The starting design was a 65-residue minibinder against 30S ribosomal protein S6 from Annandia.

Target sequence: MRHYEIVIIFYTEVTSKITNIIKYYKKIIEQDKGKIHRLEYWGLRKLAYPIKKNNHAYYILINIEVCKKVMNDLKKDFKLNNSIIRNLIIKKKKPCIKNSFIL

Starting binder sequence: GIEANFPGFRVRVSNIKGKHAKAIIEDEDEEFPAEAELDPDDPNFFSVEVDIDGIFHRFYVPKDQ

Here is the predicted structure of the unmutated complex.
Amino acid sequence: MRHYEIVIIFYTEVTSKITNIIKYYKKIIEQDKGKIHRLEYWGLRKLAYPIKKNNHAYYILINIEVCKKVMNDLKKDFKLNNSIIRNLIIKKKKPCIKNSFIL
Amino acid sequence: GIEANFPGFRVRVSNIKGKHAKAIIEDEDEEFPAEAELDPDDPNFFSVEVDIDGIFHRFYVPKDQ
């Protein structure tokens, strides 16, 4: 099991679908004994530059714990999901609840 | 008060006193009382946190429209 932090960036037109999209990914994660540790709802944010002719997007941050196979499946699904403009995935050593020192 | 909608949730912020406020997070079934704090990294937002079924949820609620 590995820890990942994922920023998912959605088209503004699909905000009504985001709840169901999160439920869909939650089912995939939990079906294979994965866990969601944190969900952050950043909301509509202005982009520093247009992405696919959009000036705003809806940001969700999620911290998960899944095996590498499930993470690879999620990456493929994100790319095929027409509601997602972009995603950023960072592998982490453990879920972050507090700020940590940099050694 | 301040109100914002998020996927599956409505968040209301009230009783603002300096950097602190009260909040209520509502899904389709129930309401969750929560504390709100002005985000130290972006004071245009209140940060509202709650633990629901072992998952930490954080909502960034715009302070002004």

The binder's sixth strand ran alongside a target strand, with F56, R58 and Y60 making backbone hydrogen bonds to the target's H37, L39 and Y41. Binder residues F6, P7, F9, H57 and F59 surrounded the target's Y41, while P7 and G8 reached a target helix at I18 and T19.

All structures and binding outcomes here are computational estimates, and none was measured. Each step mutated the template, the best design up to that point.

## Step 1: F45V and I55V

Binder F45 lay against the target's R45, and binder I55 against its I36 and R38. Replacing both with valine was expected to reduce affinity. V45 had no steady contact, V55 only grazed the target strand, and binder P7 lost the target's Y41. Valine probably lacked the reach needed at one or both sites.

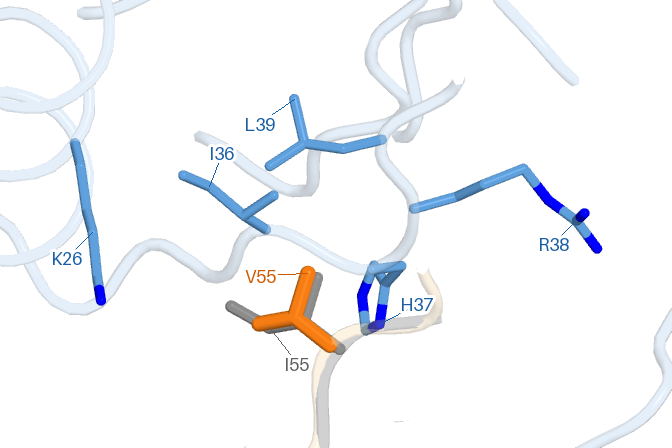
I55V near the target's I36, R38 and L39, with the old side chain gray, the new one orange and target residues blue. Here and below, any dashes link polar atoms that lie close in one sampled model; the discussion ignores those that don't recur across predictions.

## Step 2: P7E and I55V

I55V was paired with glutamate in place of P7, which nestled among the target's I18, T19, Y41 and Y58. A large reduction in affinity was predicted. E7 made a backbone hydrogen bond to T19 but lost Y58, and V55 kept only I36. Burying a charge among largely nonpolar side chains may have outweighed a new salt bridge between binder E49 and target R38.

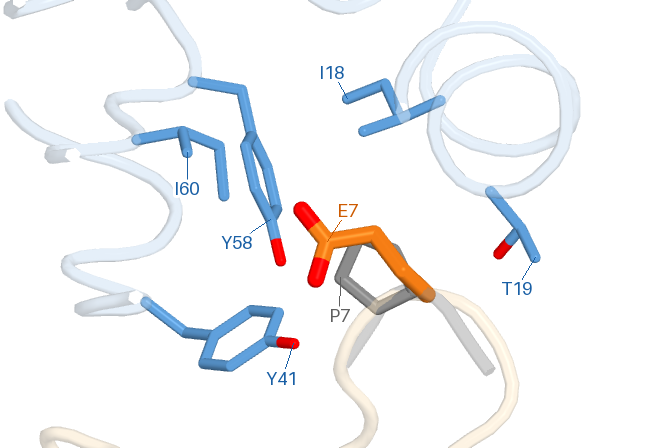
P7E among the target's I18, T19, Y41 and Y58.

## Step 3: E37Y and H57F

Binder E37 had no steady target contact, while H57 rested on the target's L39 and Y41. These mutations were expected to enhance affinity, and both entered the template. F57 kept the same partners, and Y37 merely brushed the target's N99. A nonpolar ring plausibly suits a leucine and a tyrosine better than polar histidine does, though neither mutation was tested alone.

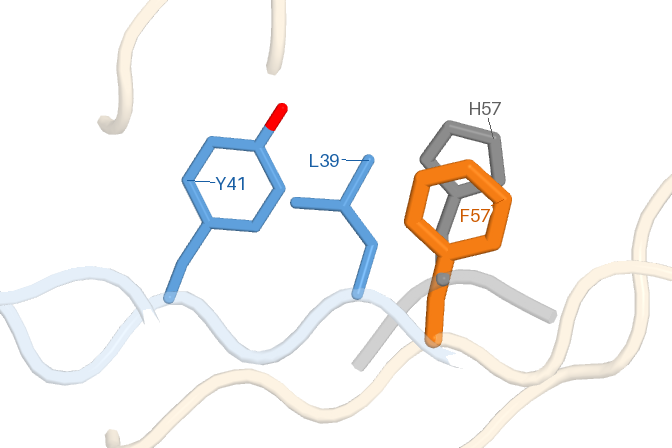
H57F beside the target's L39 and Y41.

## Step 4: F9L and F45E

Two binder rings were replaced: F9, which touched the target's Y41, and F45, which touched its R45. Predicted affinity fell sharply. L9 lost steady contact, while E45 formed a salt bridge with R45. An exposed ion pair must compete with water, and this one apparently could not make up for the lost aromatic packing.

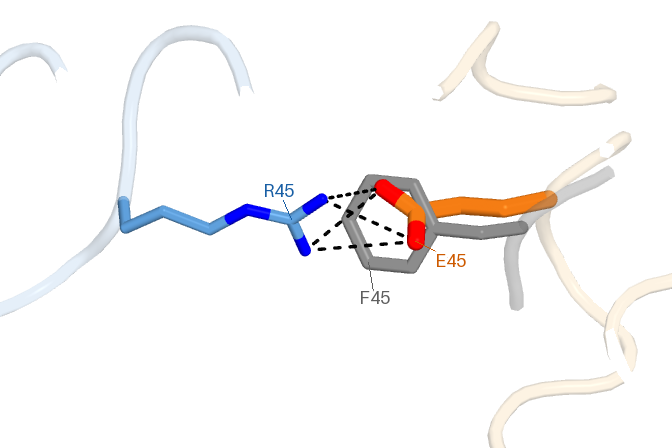
F45E next to the target's R45.

## Step 5: P7A and R58E

Alanine replaced P7 beside the target helix. Glutamate replaced R58, which formed a salt bridge with the target's E40 but also lay near its like-charged R38. The pair was expected to reduce affinity greatly, and the binder could not be placed reliably. Repulsion from E40 and loss of the proline's packing are both possible causes.

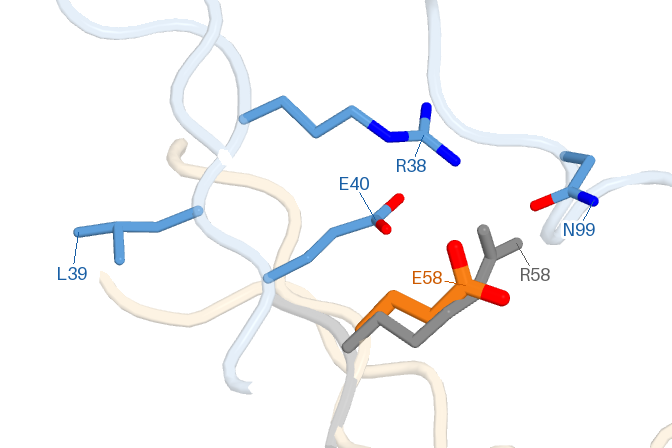
R58E, laid onto the template's pose, near the target's R38 and E40.

## Step 6: F6Y and F56L

Binder F6 touched the target's Y41, and F56 now leaned on its R38 and K98. With these mutations, affinity was expected to drop. Y6 kept its partner, and L56 retained the backbone bonds and R38 but lost K98. Leucine may offer long, positively charged side chains a poorer surface than a ring does, although the hydroxyl of Y6 could also have contributed.

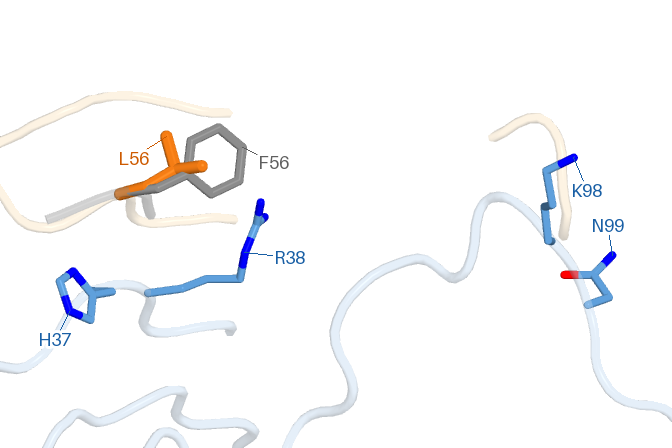
F56L near the target's R38 and K98.

## Step 7: F6P and P7F

This step swapped binder F6, on the target's Y41, with P7, among its I18, T19, Y41 and Y58. The prediction was a large loss of affinity, with no dependable binding arrangement. Proline lacks a backbone NH and may have disturbed the first strand, while phenylalanine may have crowded the neighboring site.

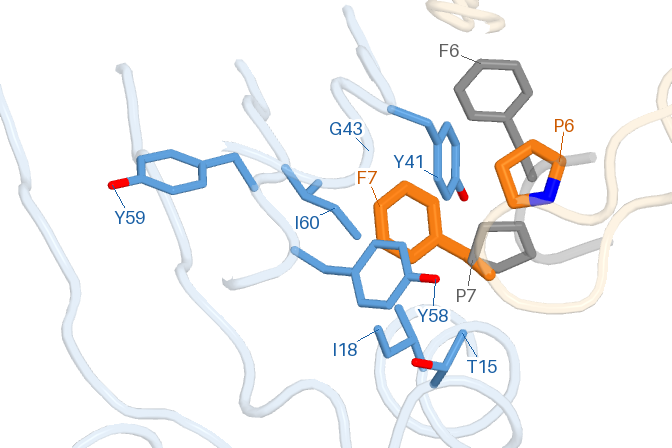
P7F and F6P with the target's I18, Y41 and Y58.

## Step 8: G54F and R58Y

Aromatic residues replaced binder G54, a loop residue grazing the target's I36 and H37, and R58, the partner of its E40. Affinity was expected to be much reduced, and the binder's position was uncertain. Tyrosine cannot form a salt bridge, and the loop may have needed the backbone freedom of glycine.

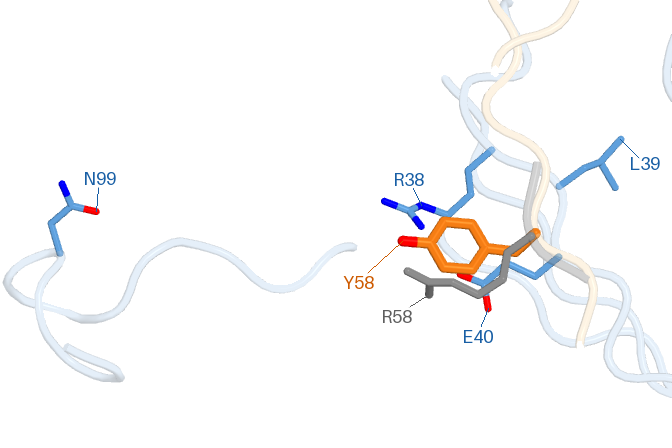
R58Y near the target's R38, L39 and E40.

## Step 9: F45Y and F59L

Binder F45, against the target's R45, gained a hydroxyl, and F59, against its Y41, became leucine. Modelled affinity dropped steeply, and no trustworthy pose emerged. Removing a ring next to Y41 was the larger chemical change and seemed the likelier cause.

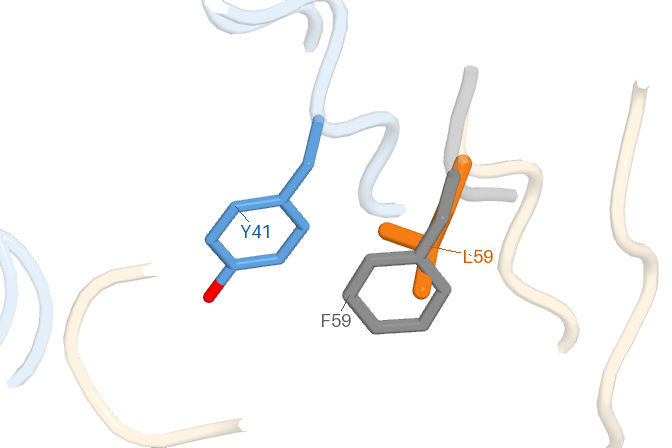
F59L, laid onto the template's pose, beside the target's Y41.

## Step 10: E30R and V48A

Neither loop residue E30 nor strand residue V48 of the binder touched the target steadily. Their replacement was expected to enhance affinity, and both mutations were carried forward. R30 and A48 made no steady contact either, so their contacts do not explain the gain. An effect on the binder's own fold is possible.

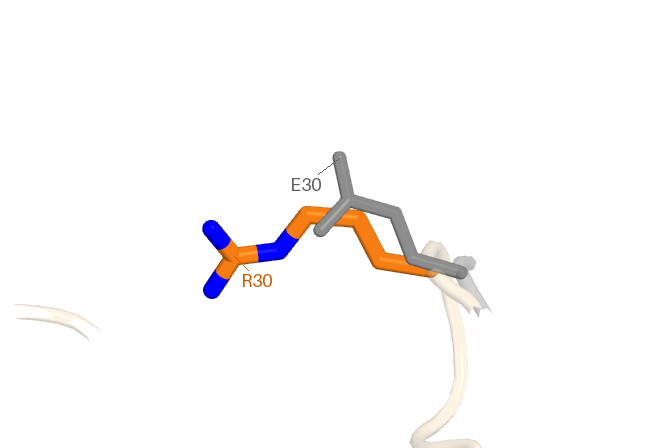
E30R, with no target residue close enough to be drawn.

## Step 11: G54E and I55Y

Binder G54 skimmed the target's K35, I36 and H37, and I55 now rested on its I36, R38 and L39. The mutations were predicted to reduce affinity substantially. Y55 kept I36 but left R38 and L39, hydrogen bonding instead to the target's K26 and E30. Binder Y60 also gained a hydrogen bond to the target's E40. These polar contacts apparently did not repay the loss of close packing or of the loop's glycine.

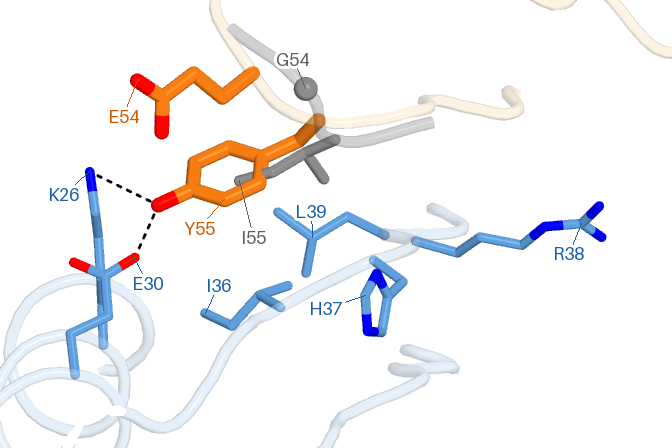
I55Y and G54E near the target's K26, E30, I36 and R38.

## Step 12: G8Q and R58S

Binder G8 made a backbone hydrogen bond to the target's T19, and R58 paired with its E40. Expected affinity was far lower after these mutations. Q8 kept its bond and reached the target's K23, while S58 retained the strand pairing without the salt bridge. The binder shifted, losing the bond from P7 to T19 and the contact of I55 with L39. Either the lost charge or new bulk against the helix could have moved it.

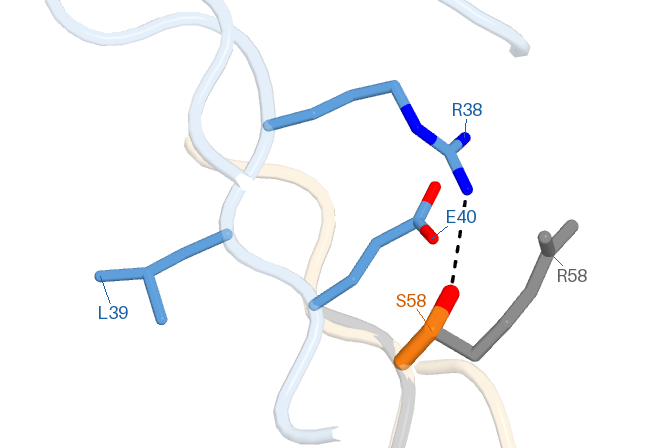
R58S near the target's R38, L39 and E40.

## Step 13: F6Y and G8E

F6Y, at the contact with the target's Y41, was combined with glutamate in place of G8, which bonded to its T19. A large reduction in affinity was expected. Y6 kept Y41, while E8 touched the target's T19 and K23 but lost the backbone bond, and binder I55 lost L39. Together with step 12, this suggested that long side chains fit poorly at position 8, though neither was tried alone.

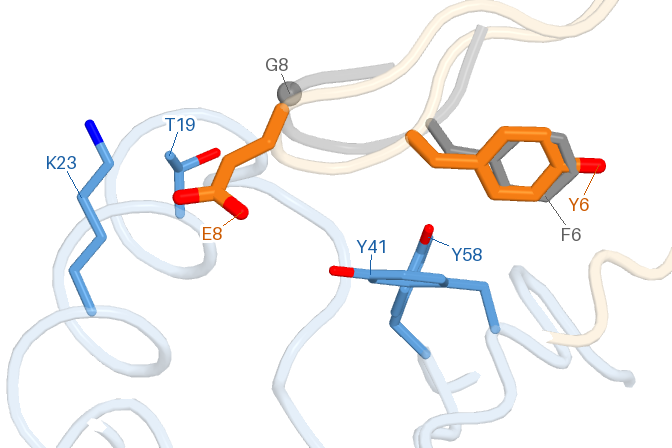
G8E and F6Y with the target's T19, K23 and Y41.

## Step 14: F57Y and F59Y

Hydroxyls were added to binder F57, on the target's L39 and Y41, and F59, also on Y41. Computed affinity fell markedly. Y59 kept its contact, but Y57 lost Y41 and binder I55 lost L39. The cluster may leave little room for a hydroxyl, which is costly to bury without a hydrogen bond partner.

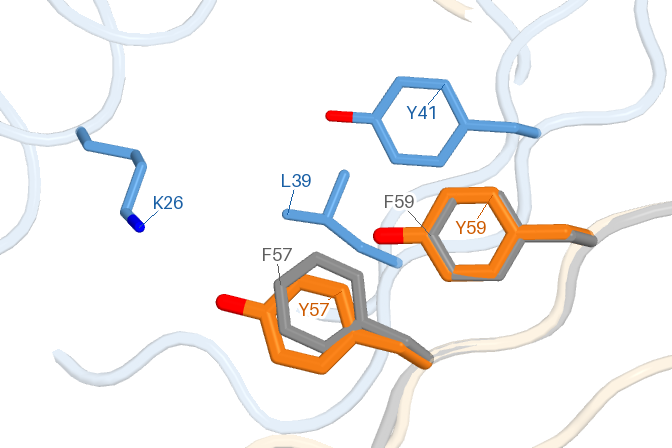
F57Y and F59Y near the target's L39 and Y41.

## Step 15: G1S and S47L

Binder G1, at the N-terminus, and S47, in the fifth strand, had no steady target contacts. The mutations were expected to enhance affinity and joined the template. Neither new residue engaged the target steadily, leaving the gain unexplained by contacts.

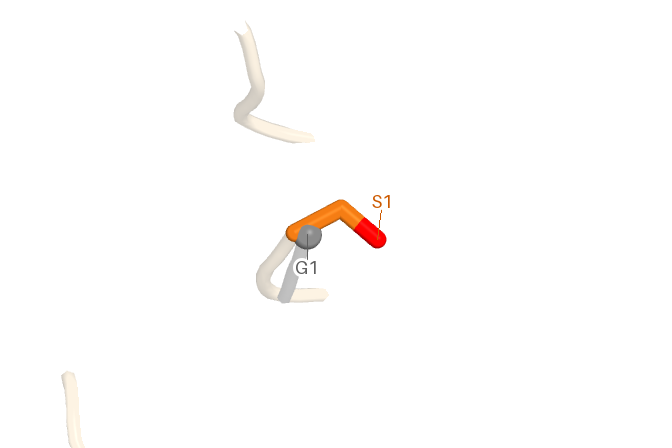
G1S, with no target residue close enough to be drawn.

## Step 16: P7L and F9M

Binder P7 touched the target's I18, Y41 and Y58 and bonded to T19, while F9 lay on Y41. These nonpolar replacements were predicted to reduce affinity. L7 kept the packing partners and added T15, M9 held Y41, and binder F6 reached the target's G43. However, positions 7 and 8 lost their backbone bonds to T19, and I55 lost L39. Proline's rigid ring may have been holding the loop in place.

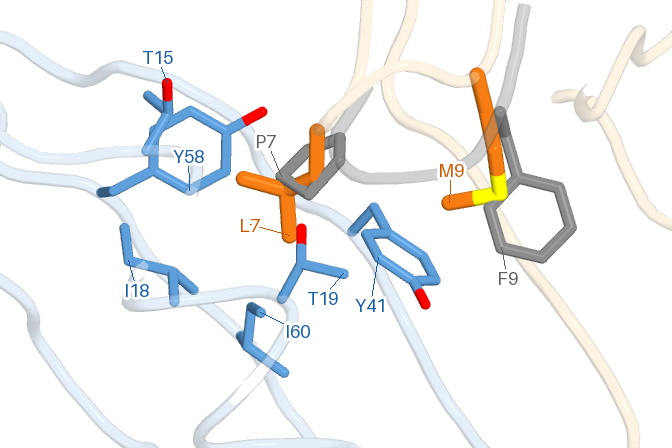
P7L and F9M with the target's T15, I18, T19 and Y41.

## Step 17: F57L and Y60T

Smaller residues replaced binder F57, on the target's L39 and Y41, and Y60, on its W42. Affinity was expected to decline. T60 preserved both the backbone bond and the W42 contact, but L57 lost Y41 and binder F45 lost the target's R45. Like tyrosine, leucine at position 57 failed to span L39 and Y41, a possible reason for the loss.

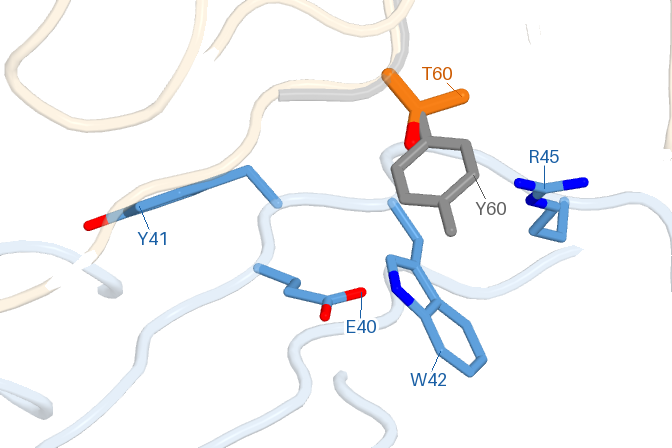
Y60T near the target's Y41, W42 and R45.

## Step 18: Y37I and F45Y

Binder Y37 had no steady contact, and F45 lay against the target's R45. Expected affinity was essentially unchanged, and the template was retained. I37 made no steady contact, and Y45 kept R45. This tolerance pointed toward H57F as the source of the gain in step 3, and F59L as the source of the loss in step 9.

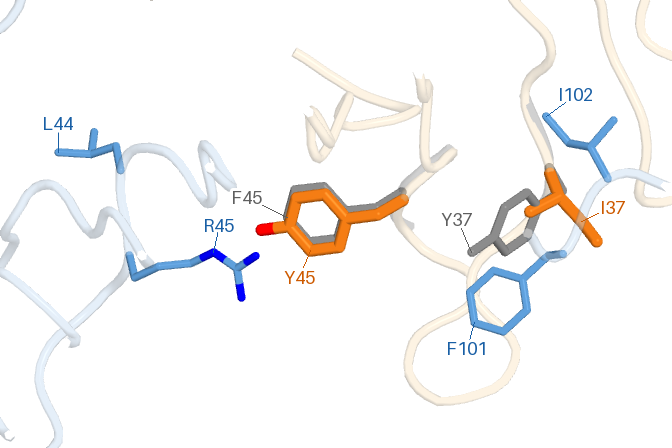
F45Y and Y37I near the target's L44, R45, F101 and I102.

## The resulting design

The best design came from step 15 and carried G1S, E30R, E37Y, S47L, V48A and H57F. Its interface was modelled with confidence, and its affinity was expected to be greatly enhanced over the start. Of these mutations, only H57F touched the target steadily.

Final binder sequence: SIEANFPGFRVRVSNIKGKHAKAIIEDEDREFPAEAYLDPDDPNFFLAEVDIDGIFFRFYVPKDQ

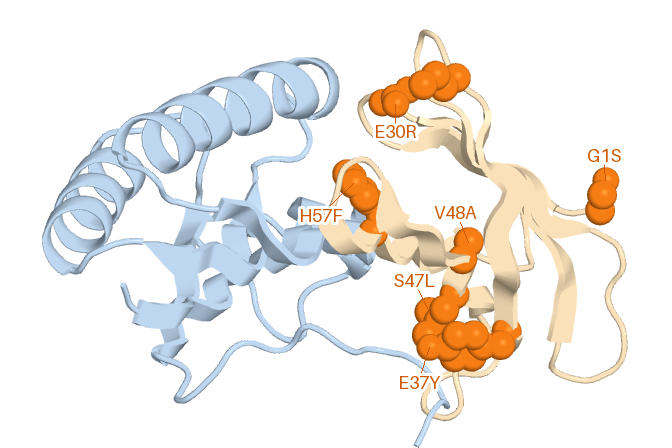
The final complex, with the target pale blue, the binder pale orange and side chains that differ from the start as orange spheres.

## What the target wants

Because the mutations came in pairs, preferences at single positions are inferences. The predictions favor a binder strand whose backbone pairs with the target's H37, L39 and Y41, with phenylalanines at binder positions 6, 9, 57 and 59 gathered around Y41. They favor proline at 7 and glycine at 8 against the target helix, and arginine at 58 opposite the target's E40.

Along the edges, the favored binder residues are glycine at 54, isoleucine at 55 on the target's I36, R38 and L39, phenylalanine at 56 on R38, and tyrosine at 60 on W42. Either phenylalanine or tyrosine at 45 suits the target's R45. The predictions argue against shrinking the rings around Y41 or adding hydroxyls to them, altering the proline and glycine loop, removing the charge at 58, and trading close packing for new polar contacts.